# Side-chain requirements of a minibinder for a Rosaceae exonuclease domain

The target was a 3'-5' exonuclease domain-containing protein from Rosaceae, possibly a single domain of the full protein. Its binding site combined helices, strands and loops, with hydrophobic side chains lying among charged ones. All complexes described here were modeled, and all outcomes were computed rather than measured.

Target sequence: MGNYEVTVHGVKVKVSVVTDVRLIAGKISELMSFMEKRRVMGLDFKVDQYNRDVYQLLLCAGNHCLIIPAIFNDGKPLHYCKELMLLLSDDTICFVGVAMRSKVKLYSRNFFICKAGVELGHLVARVLKKPNLEMCSQVVVLGGEVGLDIKPPTPLGAEGSGVGASSSREPSWSGKVVFSEEEVKYAIHDVYASFLIGNKLLGIL

Starting 68-residue minibinder: MRRFFRRRSDRDRLEREIESQQTLVAAGRAKAASPNVSPEERREIRRQLRRSLRRLRKLRRLLAFLDR

Here is the predicted structure of the unmutated complex.
Amino acid sequence: MGNYEVTVHGVKVKVSVVTDVRLIAGKISELMSFMEKRRVMGLDFKVDQYNRDVYQLLLCAGNHCLIIPAIFNDGKPLHYCKELMLLLSDDTICFVGVAMRSKVKLYSRNFFICKAGVELGHLVARVLKKPNLEMCSQVVVLGGEVGLDIKPPTPLGAEGSGVGASSSREPSWSGKVVFSEEEVKYAIHDVYASFLIGNKLLGIL
Amino acid sequence: MRRFFRRRSDRDRLEREIESQQTLVAAGRAKAASPNVSPEERREIRRQLRRSLRRLRKLRRLLAFLDR
Repeated sequence: MGNYEVTVHGVKVKVSVVTDVRLIAGKISELMSFMEKRRVMGLDFKVDQYNRDVYQLLLCAGNHCLIIPAIFNDGKPLHYCKELMLLLSDDTICFVGVAMRSKVKLYSRNFFICKAGVELGHLVARVLKKPNLEMCSQVVVLGGEVGLDIKPPTPLGAEGSGVGASSSREPSWSGKVVFSEEEVKYAIHDVYASFLIGNKLLGIL
Repeated sequence: MRRFFRRRSDRDRLEREIESQQTLVAAGRAKAASPNVSPEERREIRRQLRRSLRRLRKLRRLLAFLDR
């Protein structure tokens, strides 16, 4: 299990990459403890650009994120973990993310039908009564609507890519277990932003 | 042709409205379960939830009818 601390918008965010299914229950319990005020979590699925399979599930509450591989280190797929399935089925938690409809469909094709996941643009559009935002999936734009200064993510390899600029295309994350801080920060960008926006929206609602 | 196009348009509109109501239900349930919401606010949220759930059931019945 990999533990990271990255700075996002001036805030230290703790990130756990949990590859061992035996550790999930404890990490979920810990993550749920950070929902003290509002029952909102960020949710994201990462999709391999080549085979279109989901290879990671991401969860965020407060300044804490979990990165969970689609297949654990013992070969078991995500839906084998009952604690995770119980969390995603908890209808007292609002799971928010961007591009959720397409990502949930891809996830459900390969694993089990997932009913969690509220499209953040739908929520912003309804809470702020701005229907033009319903189809927006850009966390920078949606953040601005609720007064949050969400920066675009730093592209991978931007600073050290002088030689690798032509090879700075997104790396394959399938099967990856060791990450740089830069890679972790890039991976959690949308799920953390989604949490911040969703948390603020439920305060307004 | 025109009949074909209108039925697909009606289906897409129903699916979008279903998603909108699901969003309101998810947010409402989470807000009602929050410890920092007053009893009065919670009662109002639950009234809004009942309306959204009723509308969602109606929309799902209409969608099922179009699938016949």

The binder initially laid its first helix across the site, running from E19, beside target R101, to A33, beside target T92. Each round mutated the current lead, meaning the best design so far, and was judged against it.

## Round 1

When E19D+L24V+A26M+K31R was put into the binder, predicted affinity fell. D19 kept the salt bridge to target R101, V24 stayed against target R126, and M26 reached target A116, G117 and V118. However, R31 lacked the lysine's hydrogen bonds to the backbone of target L202 and L205. That loss may have outweighed the added packing, although no mutation was isolated.

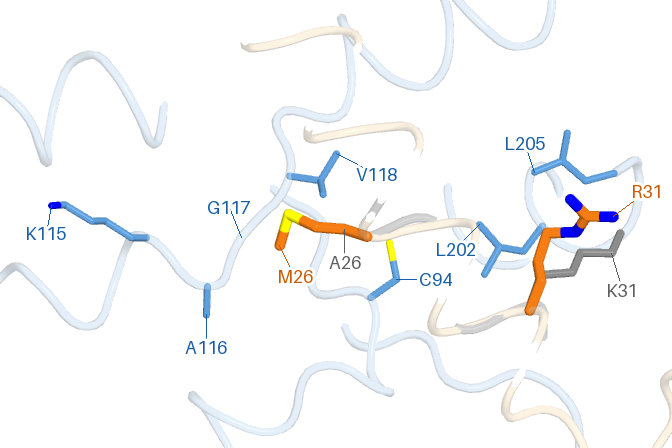
K31R and A26M near target V118, L202 and L205, with old side chains gray, new ones orange and target residues blue. Only one of the repeated predictions is pictured each time, with dashes for its possible hydrogen bonds; the text follows the consensus of the predictions, so the two can differ.

## Round 2

When A26I+A27G+A30Y+N36H was introduced, modeled binding declined sharply. No reliable pose emerged to explain why. Binder A30 had nestled against target R39, I93 and C94, where tyrosine may have been too large, and glycine tends to destabilize helices.

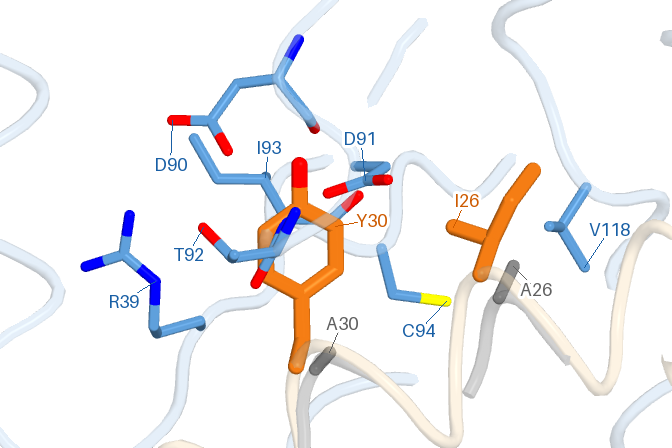
A30Y and A26I, overlaid on the earlier pose, near target R39, I93, C94 and V118.

## Round 3

Upon A27N, the complex was predicted to form far less readily. The alanine had only grazed target C94, L123, L202 and L205, and the variant could not be placed with confidence. This hydrophobic recess probably offered asparagine neither room nor hydrogen-bonding partners.

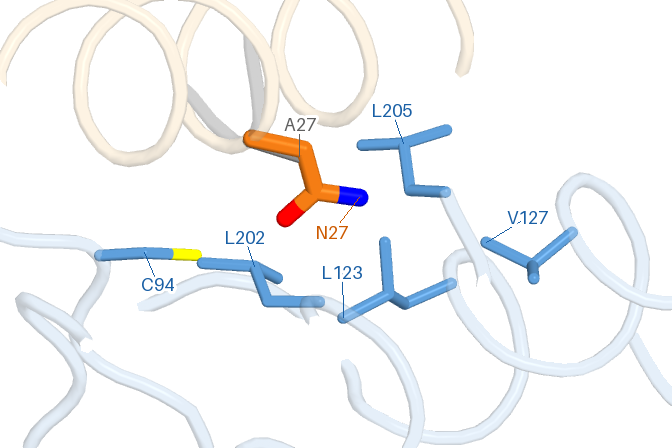
A27N, overlaid on the earlier pose, near target C94, L123, L202 and L205.

## Round 4

Adding T23W was expected to make binding much weaker. The threonine had fitted against target V118, H122 and L123, whereas the tryptophan variant found no dependable binding mode. Its indole ring was presumably too bulky for this part of the interface.

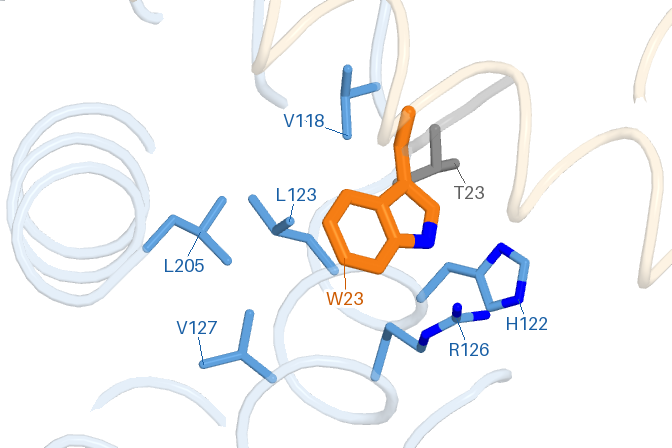
T23W beside target V118, H122 and L123.

## Round 5

With the binder carrying K31W, the computed complex was much less stable. The lysine had lain along target L205 and hydrogen-bonded to the backbone of L202 and L205. The variant's pose was uncertain, but a rigid ring seemed a poor substitute for a flexible amine able to reach backbone carbonyls.

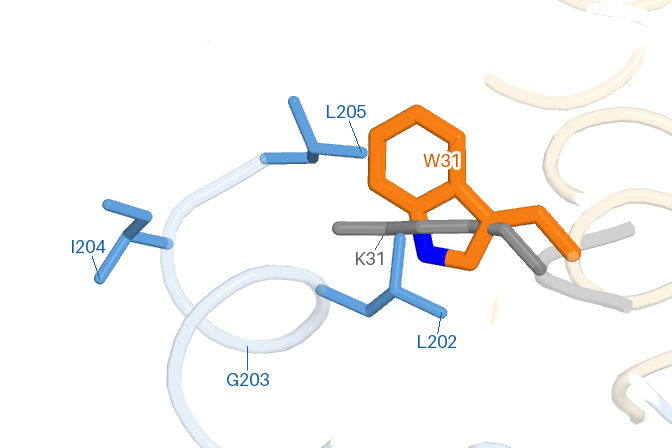
K31W beside target residues L202 to L205.

## Round 6

Putting E19Q+A26Y+R29K+A30S into the binder lowered predicted affinity. K29 preserved the salt bridge to target D91, Y26 met target V118, and S30 hydrogen-bonded to the target R39 backbone while leaving I93. Neutral Q19 lost the salt bridge to target R101, and binder T23 slipped away from target V118 and H122. Either loss could have contributed.

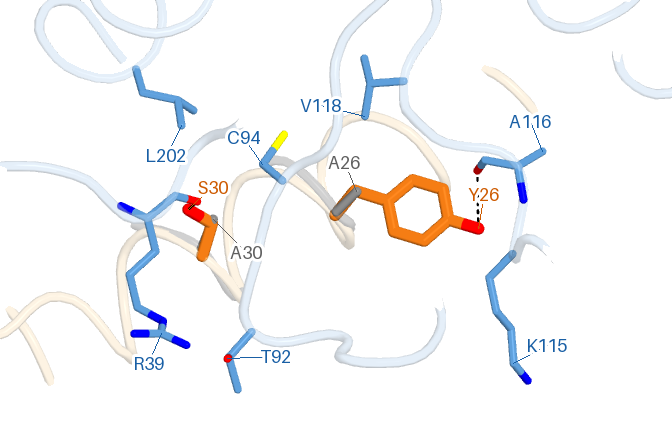
A30S and A26Y near target R39, C94 and V118.

## Round 7

When T23D was introduced, modeled binding improved. The aspartate retained the threonine's contact with target V118 and H122 and added hydrogen bonds to H122 and the E119 backbone. A short hydrogen-bond acceptor appeared to suit this spot.

Nearby, binder S20 engaged target H122 and E134, and A27 settled against target L123. The gain came despite losing the salt bridge from binder R29 to target D91. T23D was carried forward.

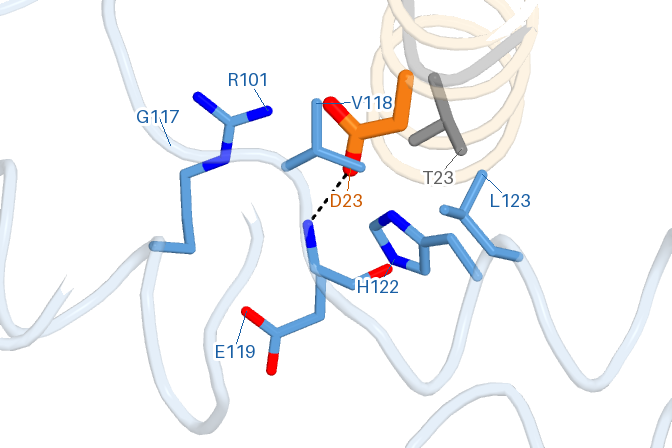
T23D beside target V118, E119 and H122.

## Round 8

Upon A27L, the complex was predicted to form much less readily. Leucine extended the alanine's contact with target L123 to L202 and L205, and binder R29 regained its salt bridge. Yet binder A30 left target I93, S20 left target H122, and K31 lost its hydrogen bond to target L202. The larger side chain probably wedged the helix out of position, even though its hydrophobicity matched the recess.

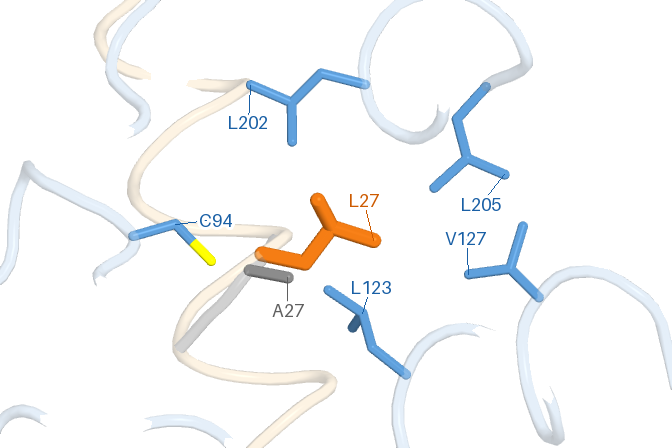
A27L among target L123, L202 and L205.

## Round 9

Adding S20V+A26V+P35S+E44R was expected to tighten binding. V20 exchanged the serine's hydrogen bond to target E134 for packing across H122, R126 and E134. V26 rested against target C94 and V118, which alanine had scarcely reached.

In the binder loop, S35 formed a main-chain hydrogen bond with target K37, N36 lost its own, and S34 bonded to the target R39 backbone. On the second helix, R44 hydrogen-bonded to the backbone of target L205, where glutamate had made no lasting contact. All four mutations entered the current lead, their individual contributions unresolved.

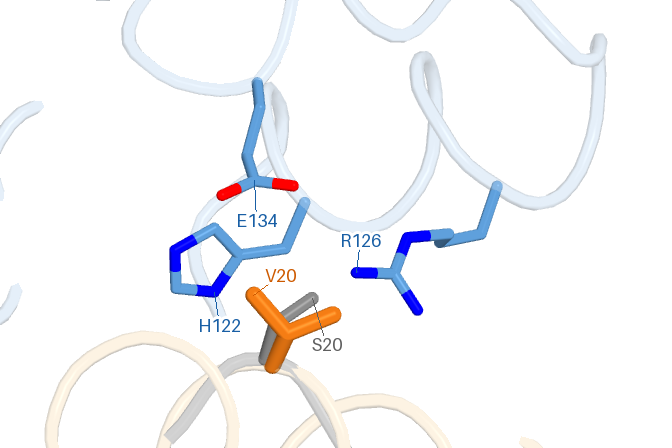
S20V beside target H122, R126 and E134.

## Round 10

Once the binder acquired D23R+L24Y+A27M+S34W, the computed complex was far less stable. No credible pose was obtained, so the cause remained uncertain. The set removed the aspartate that had hydrogen-bonded to target E119 and H122, and enlarged positions 23 and 27, both already sensitive to bulk.

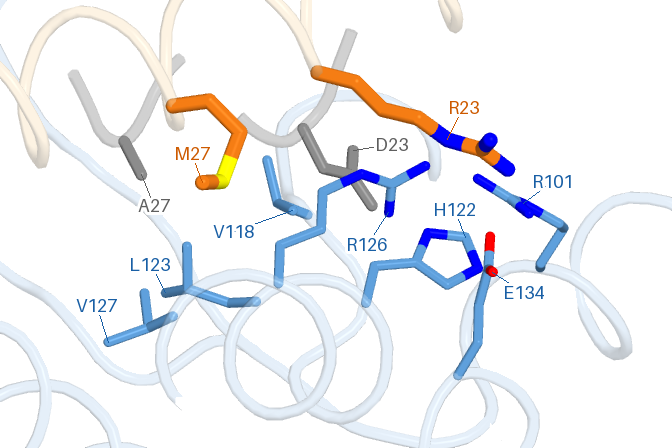
D23R and A27M near target V118, H122 and L123.

## Round 11

With V20G+R29K+K31R+N36D in the binder, predicted affinity fell. G20 gave up most of the valine's packing against target H122, R126 and E134. R31 kept its hydrogen bond to target L202, lost those to G203 and L205, and brought positive charge close to target R38. These changes seemed the likelier causes, since K29 and D36 behaved much like their predecessors.

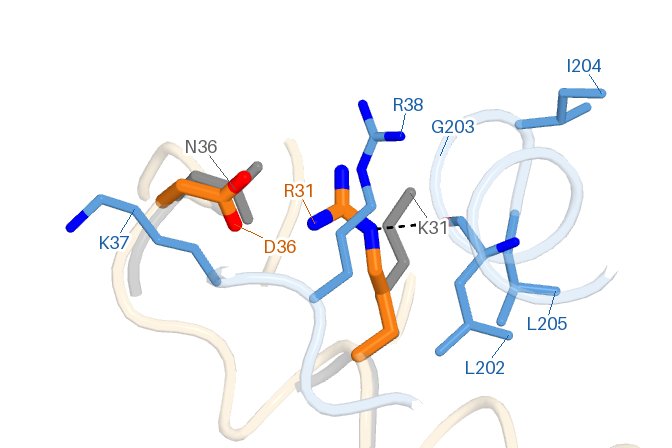
K31R and N36D near target K37, R38, L202 and L205.

## Round 12

When N36D was introduced alone, modeled binding held roughly steady. The aspartate stayed against target K37 and added a salt bridge to target R38. In a peripheral loop, the cost of shedding water may have offset that attraction. The current lead kept N36.

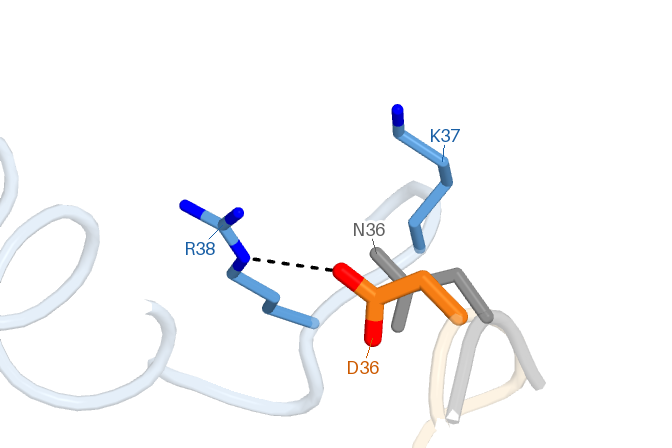
N36D beside target K37 and R38.

## Round 13

Upon E17T+L24I+K31T+A33I, the complex was predicted to form less readily. I24 added contact with target L123, and I33 with target R39. However, T17 lost the salt bridge to target R126, and T31 touched target L205 without the lysine's backbone hydrogen bonds. The extra packing apparently failed to repay these polar losses.

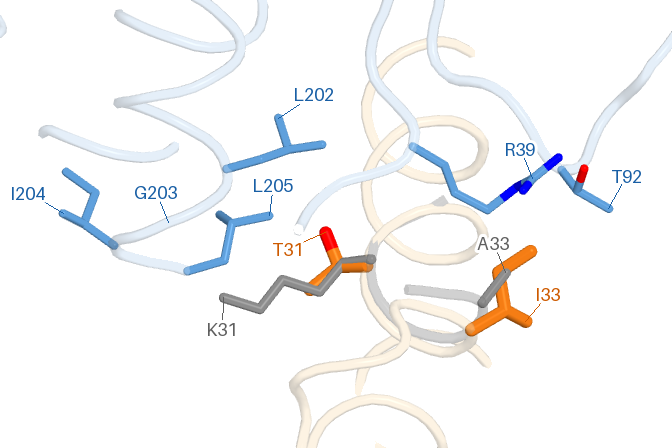
K31T and A33I near target R39, T92, L202 and L205.

## Round 14

Adding E17R+V20I+D23T+A27L was expected to weaken binding greatly. R17 lost the salt bridge to target R126, I20 only brushed R126 and E134, and T23 lacked the aspartate's hydrogen bonds. L27 remained against target L123, while binder A30 again left target I93. This echoed round 8, although any of the mutations could have contributed.

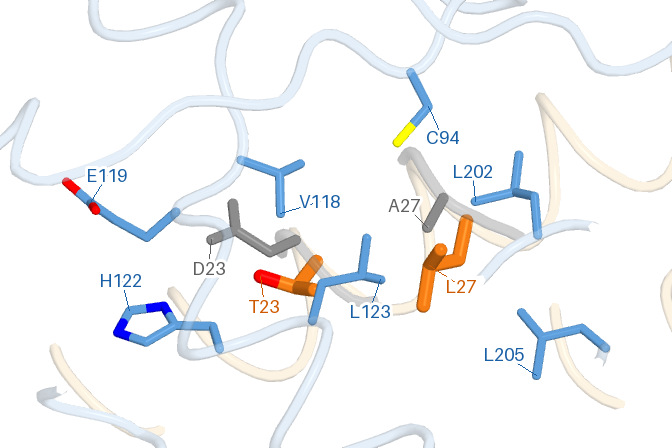
D23T and A27L near target V118, E119, H122 and L123.

## Round 15

With the binder carrying A27I+N36Q+R44M+I45V, the computed complex was much less stable. Q36 stayed beside target K37, but I27 met target L205 instead of L123, and M44 and V45 both lost hold of L205. Farther away, binder E17 lost its salt bridge and V20 left target H122, suggesting that the first helix had shifted.

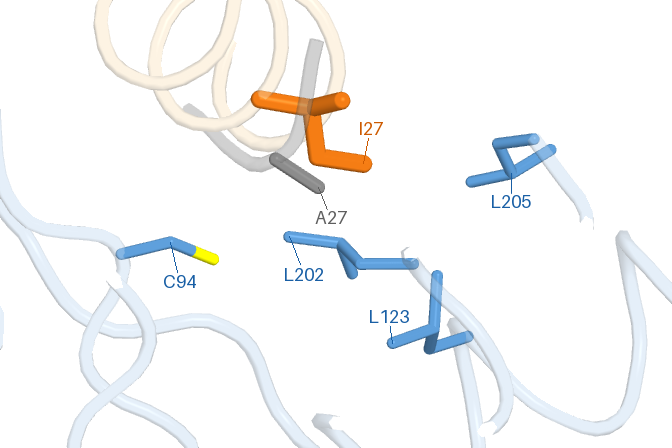
A27I near target C94, L123, L202 and L205.

## What the target wants from a binder

The best design overall came from round 9 and carried S20V+T23D+A26V+P35S+E44R. Its interface was modeled with confidence, and it was predicted to bind far better than the starting design.

Final sequence: MRRFFRRRSDRDRLEREIEVQQDLVVAGRAKAASSNVSPEERRRIRRQLRRSLRRLRKLRRLLAFLDR

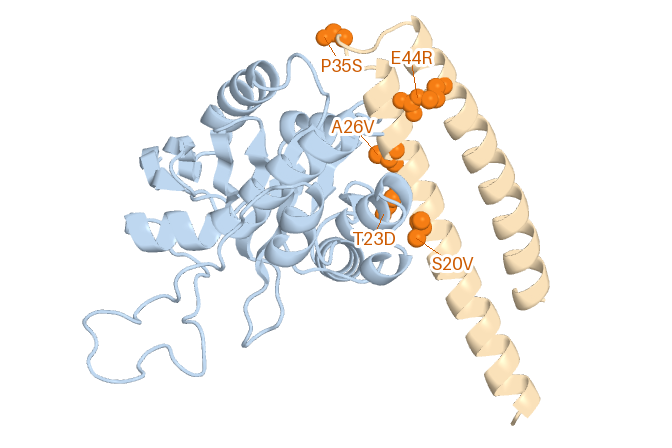
The final complex, with the target pale blue, the binder pale orange and side chains differing from the start as orange spheres.

The predictions favored a closely seated first helix, with the clearest evidence at three binder positions. Position 23 suited a short aspartate accepting hydrogen bonds from target H122 and the E119 backbone. Position 27 suited alanine against target L123, as every variant replacing it fared far worse. Position 31 suited lysine, which reached the backbone of target L202, G203 and L205.

Evidence from combined mutations was less direct. It favored glutamates at 17 and 19 opposite target R126 and R101, valines at 20 and 26, and alanine at 30 against target I93 and C94. Serine at 35, arginine at 44 and isoleucine at 45 supplied contacts at the edges of the site.

The predictions argued against bulk at positions 23 and 27, and against replacing K31 or removing the glutamates. Extra contacts alone were a poor guide: a salt bridge at 36 brought no computed gain, and leucine at 27 touched more of the target while greatly weakening predicted binding.